Student: The target is the sulfate transporter/antisigma-factor antagonist STAS from Saccharophagus degradans, and the binder is a nanobody, numbered sequentially along its chain.

Target sequence: MSQLTVFEVPERFTIAQAQQVYEQLNGLLENNDVENIVLDATDVVKIDAAGLQLLLSFYRTATKFHKPVQWRNPSAELIDSANILGLAAELALDNTVN

Starting design: QVQLVESGGGLVQAGGSLRLSCAVSGRTSSIKVVGWFRQAPGKEREFVAGISWRNGYTYVADSAKGRFTISRDNAKNSVYLQMDSLKPEDTALYYCAAIADTNFYEVYSESDYNYWGQGTQVTVSS

The two are predicted to dock like this:
């Protein structure tokens, strides 16, 4: 019964990956059968401002569409980058800052 | 090009245990999830358990929780399903399957599994 869609954030998620990731994430938002989304960030070793802004846009839109999004294993690099750019709270990552 | 070969099926008495193995070969770097499905006679194929290939996160169907454990051995490129406290209703053809070549997937949806083994029979007698 449970619908669980896992999106694996790429190991390197920078401007170079942005168009492909945007199309994949937008597909999740447009698919009425997708109800619960997990962002798995276990392997993230590099993310830049484009990647973070794309995740933020996705998170905000998914919230408006009532599609709960949760993190799985956000890497230290993801958390650090989000904090440096001031986006951690909006991505629900601010309570993991050291 | 991923190949999956199941083994370890057989006949076992109710209450017993059995361990299924899935040998994975080919382009294993593209694999995201390896899972077990089963199909009992006259029933639709259903998800049993799955494991994330790279990070080891596990998924277990409610019917198997507390009784079945999925694990992996990356040195042998193998995934195991330990089945304990077996019941006659666990009798089924068990398939190993993999999700590969994608950044996103629905773990419980068999349509997202793009590689399948041939199946191994498990029969649990009363």
């Amino acid at each position: 019964m449970s619908q669980l869609t896992v999106f694996e954030v790429p190991e390197r998620f920078t401007i170079a990956q942005a168009q492909q990731v945007y199309e994949q994430l937008n597909g999740l938002l447009e698919n009425n059968d997708v109800e619960n989304i997990v962002l798995d960030a276990t392997d993230v070793v590099k993310i830049d401002a484009a990647g973070l802004q794309l995740l933020l846009s996705f998170y905000r839109t998914a919230t408006k569409f009532h599609k709960p999004v949760q993190w799985r294993n956000p890497s230290a690099e993801l958390i650090d980058s989000a904090n440096i750019l001031g986006l951690a709270a909006e991505l629900a990552l601010d309570n993991t800052v050291n | 090009q991923v190949q999956l070969v199941e083994s370890g099926g057989g006949l076992v008495q109710a209450g017993g245990s059995l361990r299924l193995s899935c040998a994975v070969s080919g382009r294993t770097s593209s694999i995201k999830v390896v899972g077990w499905f089963r199909q009992a006679p006259g029933k639709e194929r259903e998800f049993v358990a799955g494991i994330s290939w790279r990070n080891g996160y596990t998924y277990v169907a409610d019917s198997a929780k507390g009784r079945f454990t999925i694990s992996r051995d990356n040195a042998k490129n193998s995934v195991y399903l330990q089945m304990d406290s077996l019941k006659p209703e666990d009798t089924a053809l068990y398939y190993c399957a993999a999700i590969a070549d994608t950044n996103f997937y629905e773990v419980y949806s068999e349509s997202d599994y793009n590689y399948w083994g041939q199946g191994t029979q498990v029969t649990v007698s009363s």

How does the design sit?

Tutor: Every structure and change in binding here is predicted, not measured. The binder's CDR3 runs along a target strand, pairing backbones through N103 with target E8 and Y105 with target V6. Binder F104 rests against target F7, Q24 and L28. From the other loops, K32 and R54 form salt bridges with target E8 and D43, while Y57 and Y59 lean on target R72. Each step makes swaps in the template, meaning the best design so far.

Student: What's the predicted effect on binding of V to L at position 107 with Y to F at position 108?

Tutor: Negative. Binder V107 only grazes target L4 and V6, while Y108 lies against L4. Both swaps look mild, yet the variant has no reliable pose, so neither can be singled out.

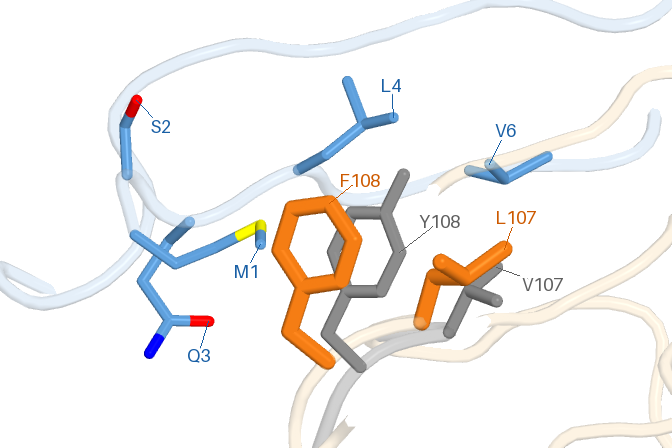
V to L at position 107 and Y to F at position 108 near target L4 and V6, with old side chains gray, new ones orange and target residues blue. Each close-up shows one of several predicted models, with close polar atoms joined by dashes; a bond that most other predictions lack is treated as absent in the text.

Student: Would N to K at position 103, Y to R at position 105 and E to I at position 106 leave binding unaffected?

Tutor: No, predicted binding drops sharply. The original residues hydrogen-bond with target T5, V6, E8 and Q24. Positive charges near E8 might seem attractive, but this combination yields no dependable placement.

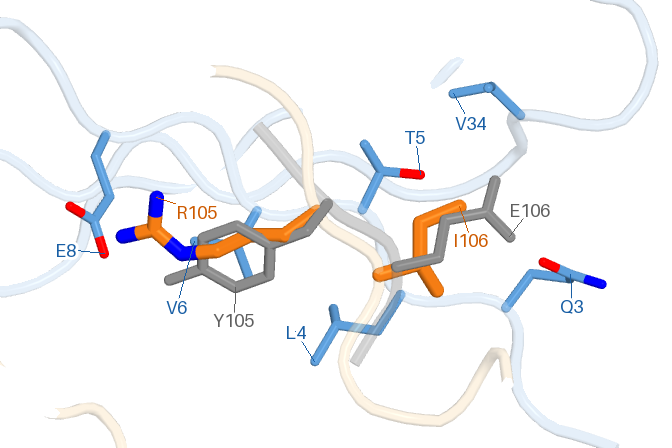
Y to R at position 105 and E to I at position 106, overlaid on the template's pose by target T5, V6 and E8.

Student: Tell me if Y to I at position 59 with Y to F at position 105 compromises binding.

Tutor: Yes, predicted binding is compromised, and the pose is uncertain. Binder Y59 hydrogen-bonds to target R72, and Y105 to target E8. Neither replacement has a hydroxyl, which may matter.

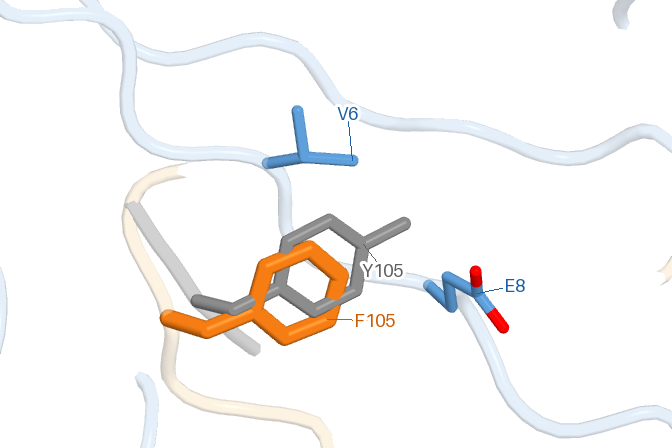
Y to F at position 105, overlaid on the template's pose by target V6 and E8.

Student: What's the effect of V to T at position 107?

Tutor: Negative, by prediction, with no trustworthy pose. Threonine keeps valine's shape but adds polarity, perhaps unwelcome beside the target's greasy L4 and V6, though valine's faint contact explains little.

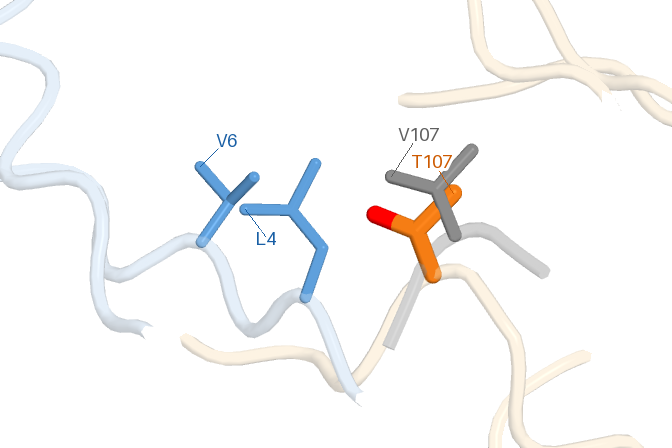
V to T at position 107, near target L4 and V6.

Student: Is it true that K to R at position 32, Y to T at position 57 and F to N at position 104 would leave binding unaffected?

Tutor: Yes, essentially unaffected in the prediction, so the template stays. Binder R32 keeps the salt bridge to target E8, and T57 still meets target R72. Binder N104 holds target F7 but loses Q24 and L28. New contacts, including binder F47 on target M1, may compensate.

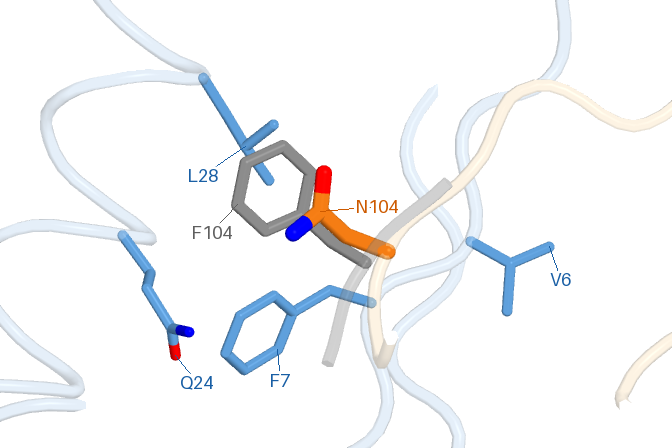
F to N at position 104, with target F7, Q24 and L28.

Student: Does Y to D at position 57 with Y to N at position 105 compromise binding?

Tutor: Yes, it is expected to. Aspartate could in principle pair with target R72, but the swaps remove rings that cover R72, V6 and E8, and no convincing pose emerges.

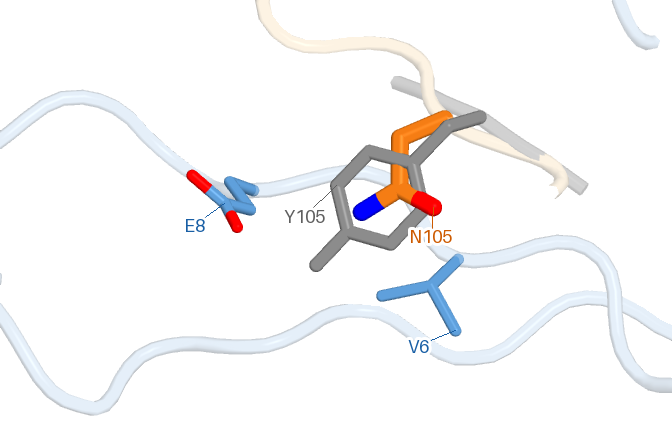
Y to N at position 105, by target V6 and E8.

Student: What's the effect of F to L at position 104, Y to L at position 105 and Y to V at position 108?

Tutor: Negative, as modelled. These binder rings touch the target from L4 to L28. Shrinking them together may sacrifice too much surface, though the pose is too uncertain to tell.

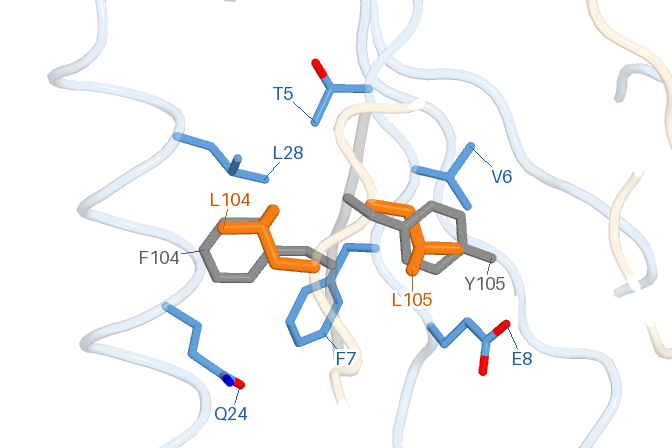
F to L at position 104 and Y to L at position 105, by target V6, F7, E8 and L28.

Student: Would Y to I at position 105 leave binding unaffected?

Tutor: No, computed binding falls steeply, and the placement is unreliable. Tyrosine lies across target V6 and E8. Isoleucine, branched right beside the backbone, may fit that spot poorly.

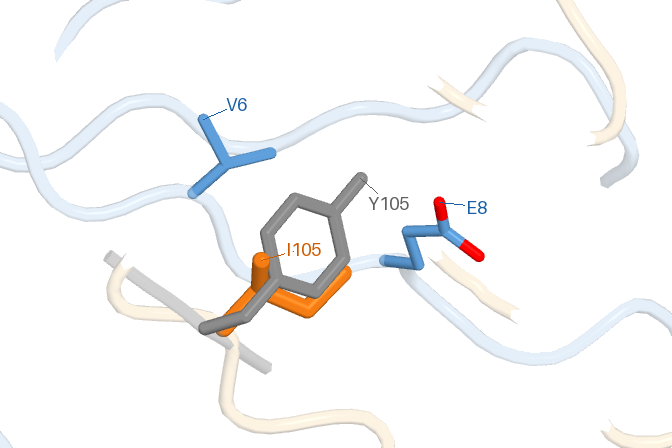
Y to I at position 105, by target V6 and E8.

Student: Tell me if N to P at position 103 compromises binding.

Tutor: It doesn't; it greatly strengthens predicted binding, and this becomes the template. Proline gives up asparagine's hydrogen bonds with target E8 and Q24, and nestles against Q24 instead. Binder R54 gains a salt bridge with target E11, while F104 trades target Q24 for T5 and G27. Proline's ring restricts the backbone, so it plausibly holds CDR3 in a suitable shape.

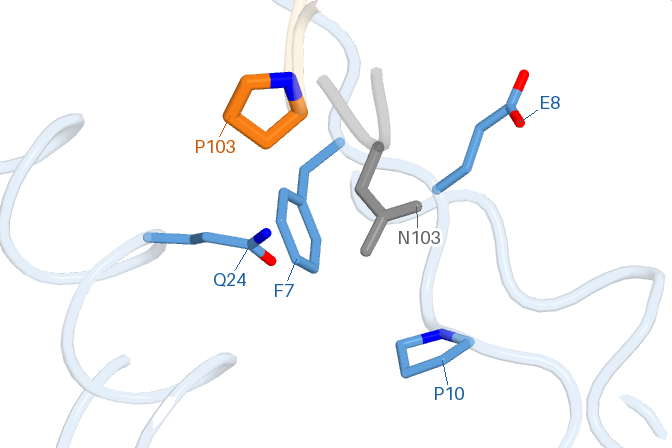
N to P at position 103, among target F7, E8, P10 and Q24.

Student: What's the effect of R to L at position 54 with Y to V at position 57?

Tutor: Strongly negative in the prediction, with no credible pose. Leucine cannot replace binder R54's salt bridges to target E11 and D43, and valine offers target R72 less surface. Either could contribute.

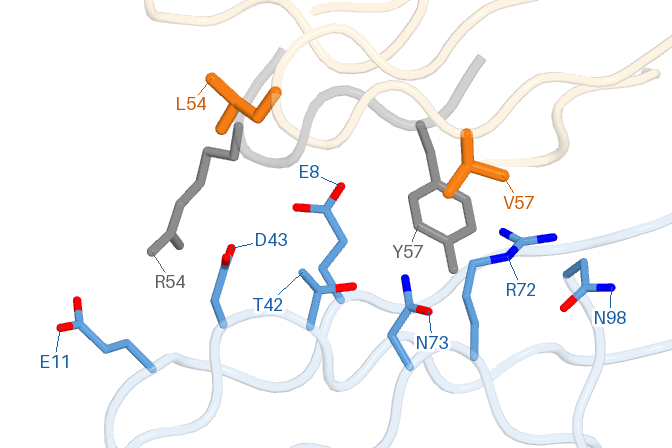
R to L at position 54 and Y to V at position 57, near target E11, D43 and R72.

Student: Is it true that N to H at position 55 with E to P at position 106 would leave binding unaffected?

Tutor: No, predicted binding rises, and both swaps enter the template. Histidine stays against target T42 and hydrogen-bonds to D43, where asparagine reached D40. Proline loses glutamate's hydrogen bond to target T5 and only brushes the strand, but neighbouring binder V107 now pairs backbones with target L4. Binder Y57 gains a hydrogen bond to target T42, while R54 loses target E11. Further stiffening may help, but the credit can't be divided.

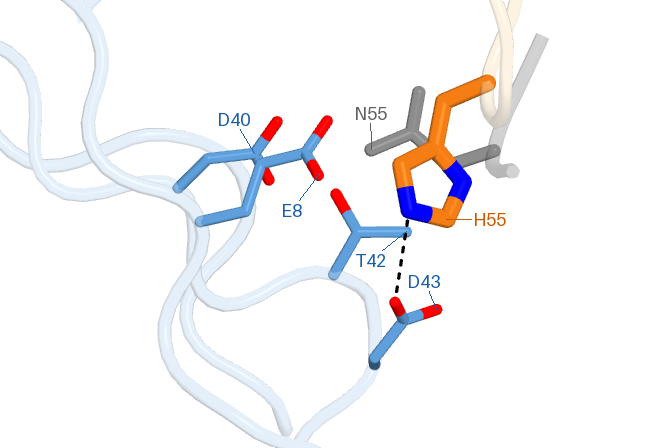
N to H at position 55, with target D40, T42 and D43.

Student: Do Y to I at position 57, F to T at position 104 and Y to K at position 108 compromise binding?

Tutor: Yes, severely, as predicted. The rings being replaced touch target R72, F7 and L4, among others, and binder Y57's hydrogen bond to target T42 is impossible for isoleucine. With the pose unresolved, the cause stays open.

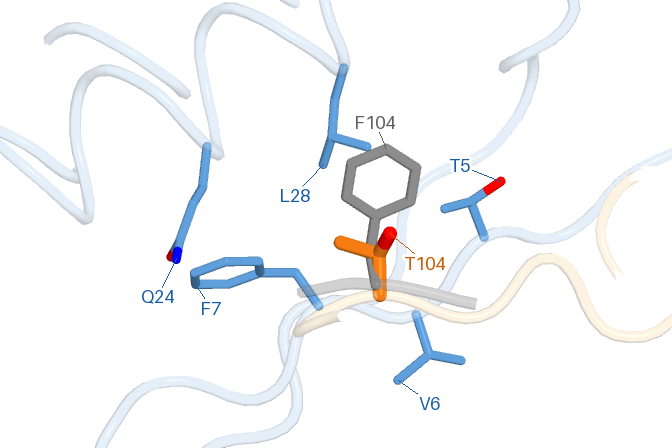
F to T at position 104, near target T5, F7 and L28.

Student: What's the effect of Y to R at position 59 with S to D at position 109?

Tutor: Very negative, by prediction, and no firm pose results. Binder Y59 lies against target L4 and R72, so arginine there could meet a like charge. Binder S109 hardly reaches target Q3, but its swap can't be excluded.

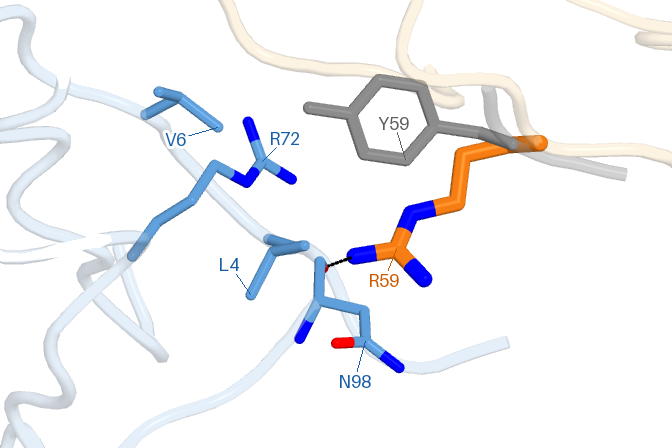
Y to R at position 59, near target L4 and R72.

Student: Would Y to L at position 105 leave binding unaffected?

Tutor: No, modelled binding drops. Leucine keeps the backbone bond with target V6 and the packing on V6 and E8. Farther along, however, binder V107 and Y108 lose hydrogen bonds with target L4 and Q3, suggesting that end of the loop loosens.

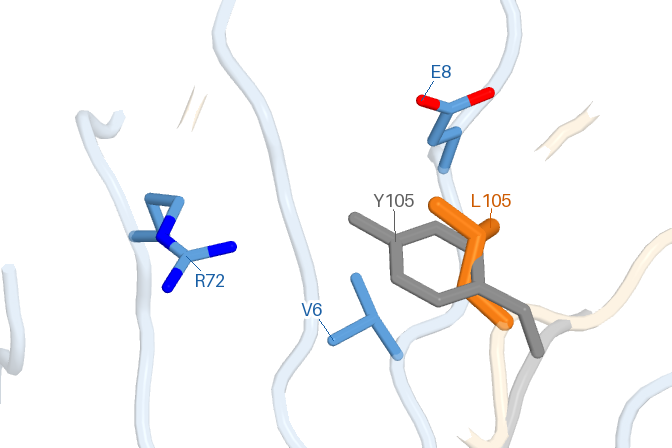
Y to L at position 105, with target V6, E8 and R72.

Student: Tell me if Y to D at position 105 compromises binding.

Tutor: Yes, predicted binding suffers badly, leaving no reliable pose. Aspartate offers target V6 little greasy surface and probably repels target E8.

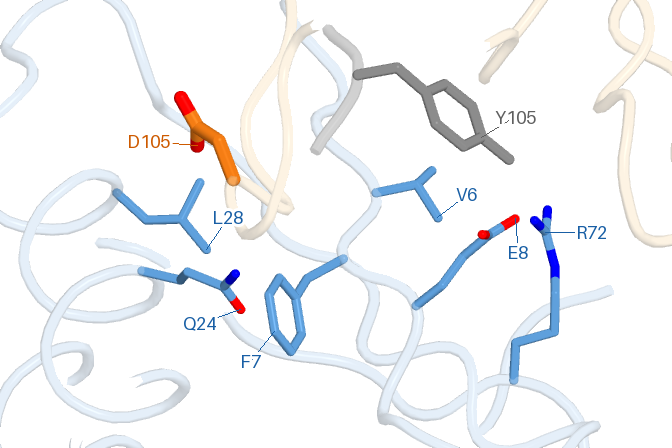
Y to D at position 105, overlaid on the template's pose by target V6 and E8.

Student: What's the effect of Y to E at position 108?

Tutor: Negative, as computed. Binder Y108 covers target M1 and L4 and makes a backbone hydrogen bond to Q3. Glutamate merely skims Q3, suggesting that a charged side chain suits this greasy patch poorly.

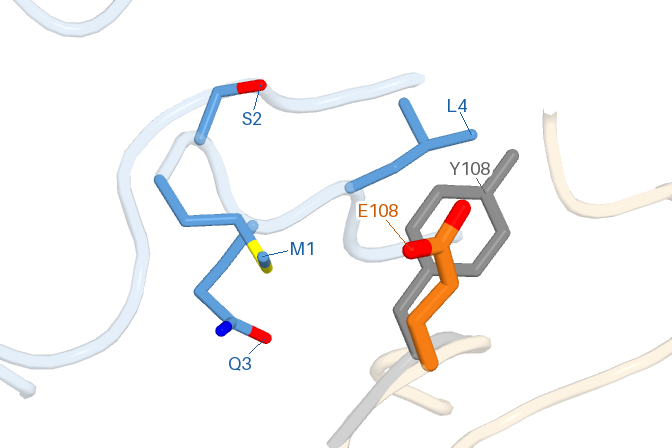
Y to E at position 108, by target M1, Q3 and L4.

Student: Would P to G at position 103 with Y to V at position 108 leave binding unaffected?

Tutor: No, binding is expected to drop. Glycine restores the backbone bond with target E8 but loses Q24, and presumably makes the loop floppier. Valine touches target M1 and Q3 but misses L4, which binder V107 picks up.

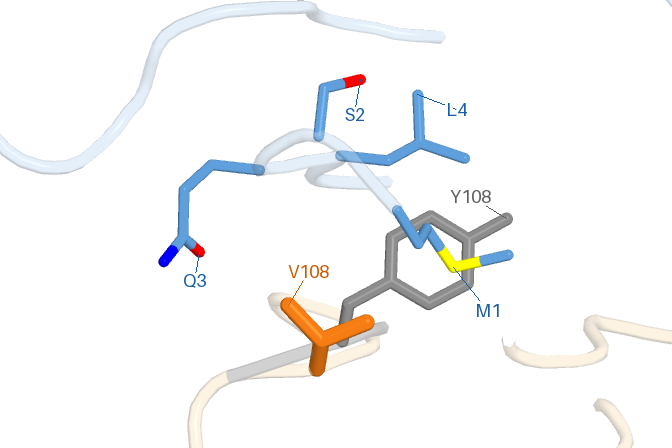
Y to V at position 108, by target M1, Q3 and L4.

Student: Do R to N at position 54, Y to A at position 57 and Y to M at position 108 compromise binding?

Tutor: Yes, heavily, in the prediction. Asparagine exchanges the salt bridge with target D43 for a hydrogen bond to E8. Alanine keeps target R72 but loses T42, and methionine retains only target M1. These losses probably add up.

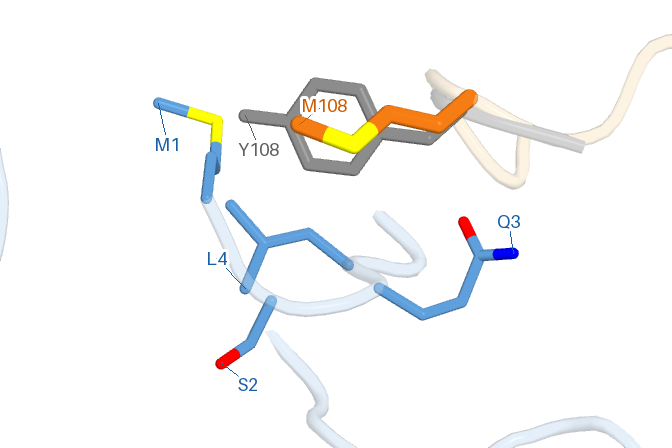
Y to M at position 108, by target M1, Q3 and L4.

Student: What's the effect of R to K at position 54, F to I at position 104 and Y to L at position 105?

Tutor: Positive, by prediction, making this the template. Lysine preserves the salt bridge with target D43. Isoleucine keeps target F7 and trades T5 and L28 for Q24, while leucine retains tyrosine's contacts with V6 and E8. Binder P103 now presses on target F7 and E8 and bonds with E8's backbone, although the hydrogen bonds with target L4 and Q3 go. Since leucine alone fares worse, the gain seems to depend on its companions, perhaps by seating P103 closer.

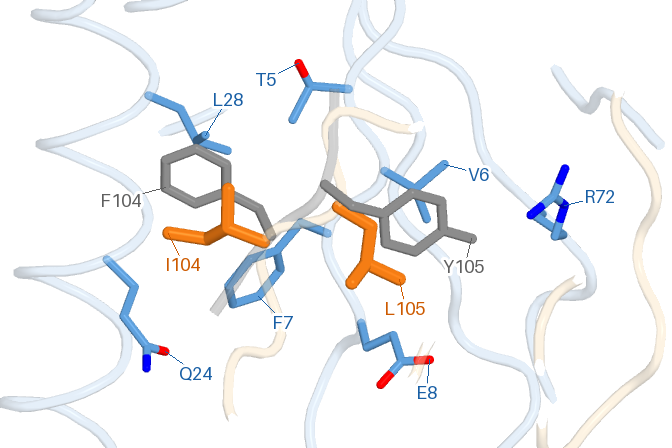
F to I at position 104 and Y to L at position 105, with target V6, F7, E8 and Q24.

Student: Which design is best overall?

Tutor: This one, carrying K54, H55, P103, I104, L105 and P106. Its predicted binding is far better than the starting design's, and its interface is modelled with confidence.

Final design: QVQLVESGGGLVQAGGSLRLSCAVSGRTSSIKVVGWFRQAPGKEREFVAGISWKHGYTYVADSAKGRFTISRDNAKNSVYLQMDSLKPEDTALYYCAAIADTPILPVYSESDYNYWGQGTQVTVSS

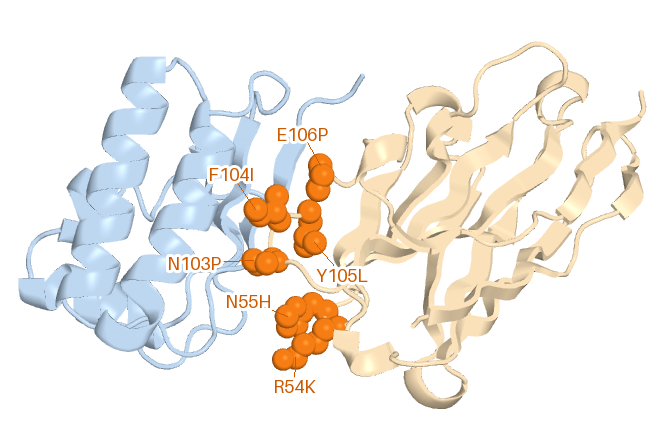
The whole final complex, with the target pale blue, the binder pale orange and side chains that differ from the start as orange spheres.

Student: So what does this target want from a binder?

Tutor: The predictions favor a CDR3 that pairs backbones with target V6 and E8 and is probably stiffened. Proline at binder position 103 is the clearest single gain, and proline at 106 helps in combination with H55. Position 104 suits a hydrophobic side chain against target F7. Position 105 suits tyrosine, or leucine alongside I104 and K54, to cover target V6 and E8.

Around that core, they favor positive charges at binder positions 32 and 54 for target E8 and D43, histidine at 55 against target T42, tyrosines at 57 and 59 for target R72, and tyrosine at 108 for target L4.

They argue against isoleucine or aspartate at binder position 105, threonine at 107 and glutamate at 108. Removing the charge at 54 or shrinking several rings together also looks risky, though that evidence comes only from combined swaps.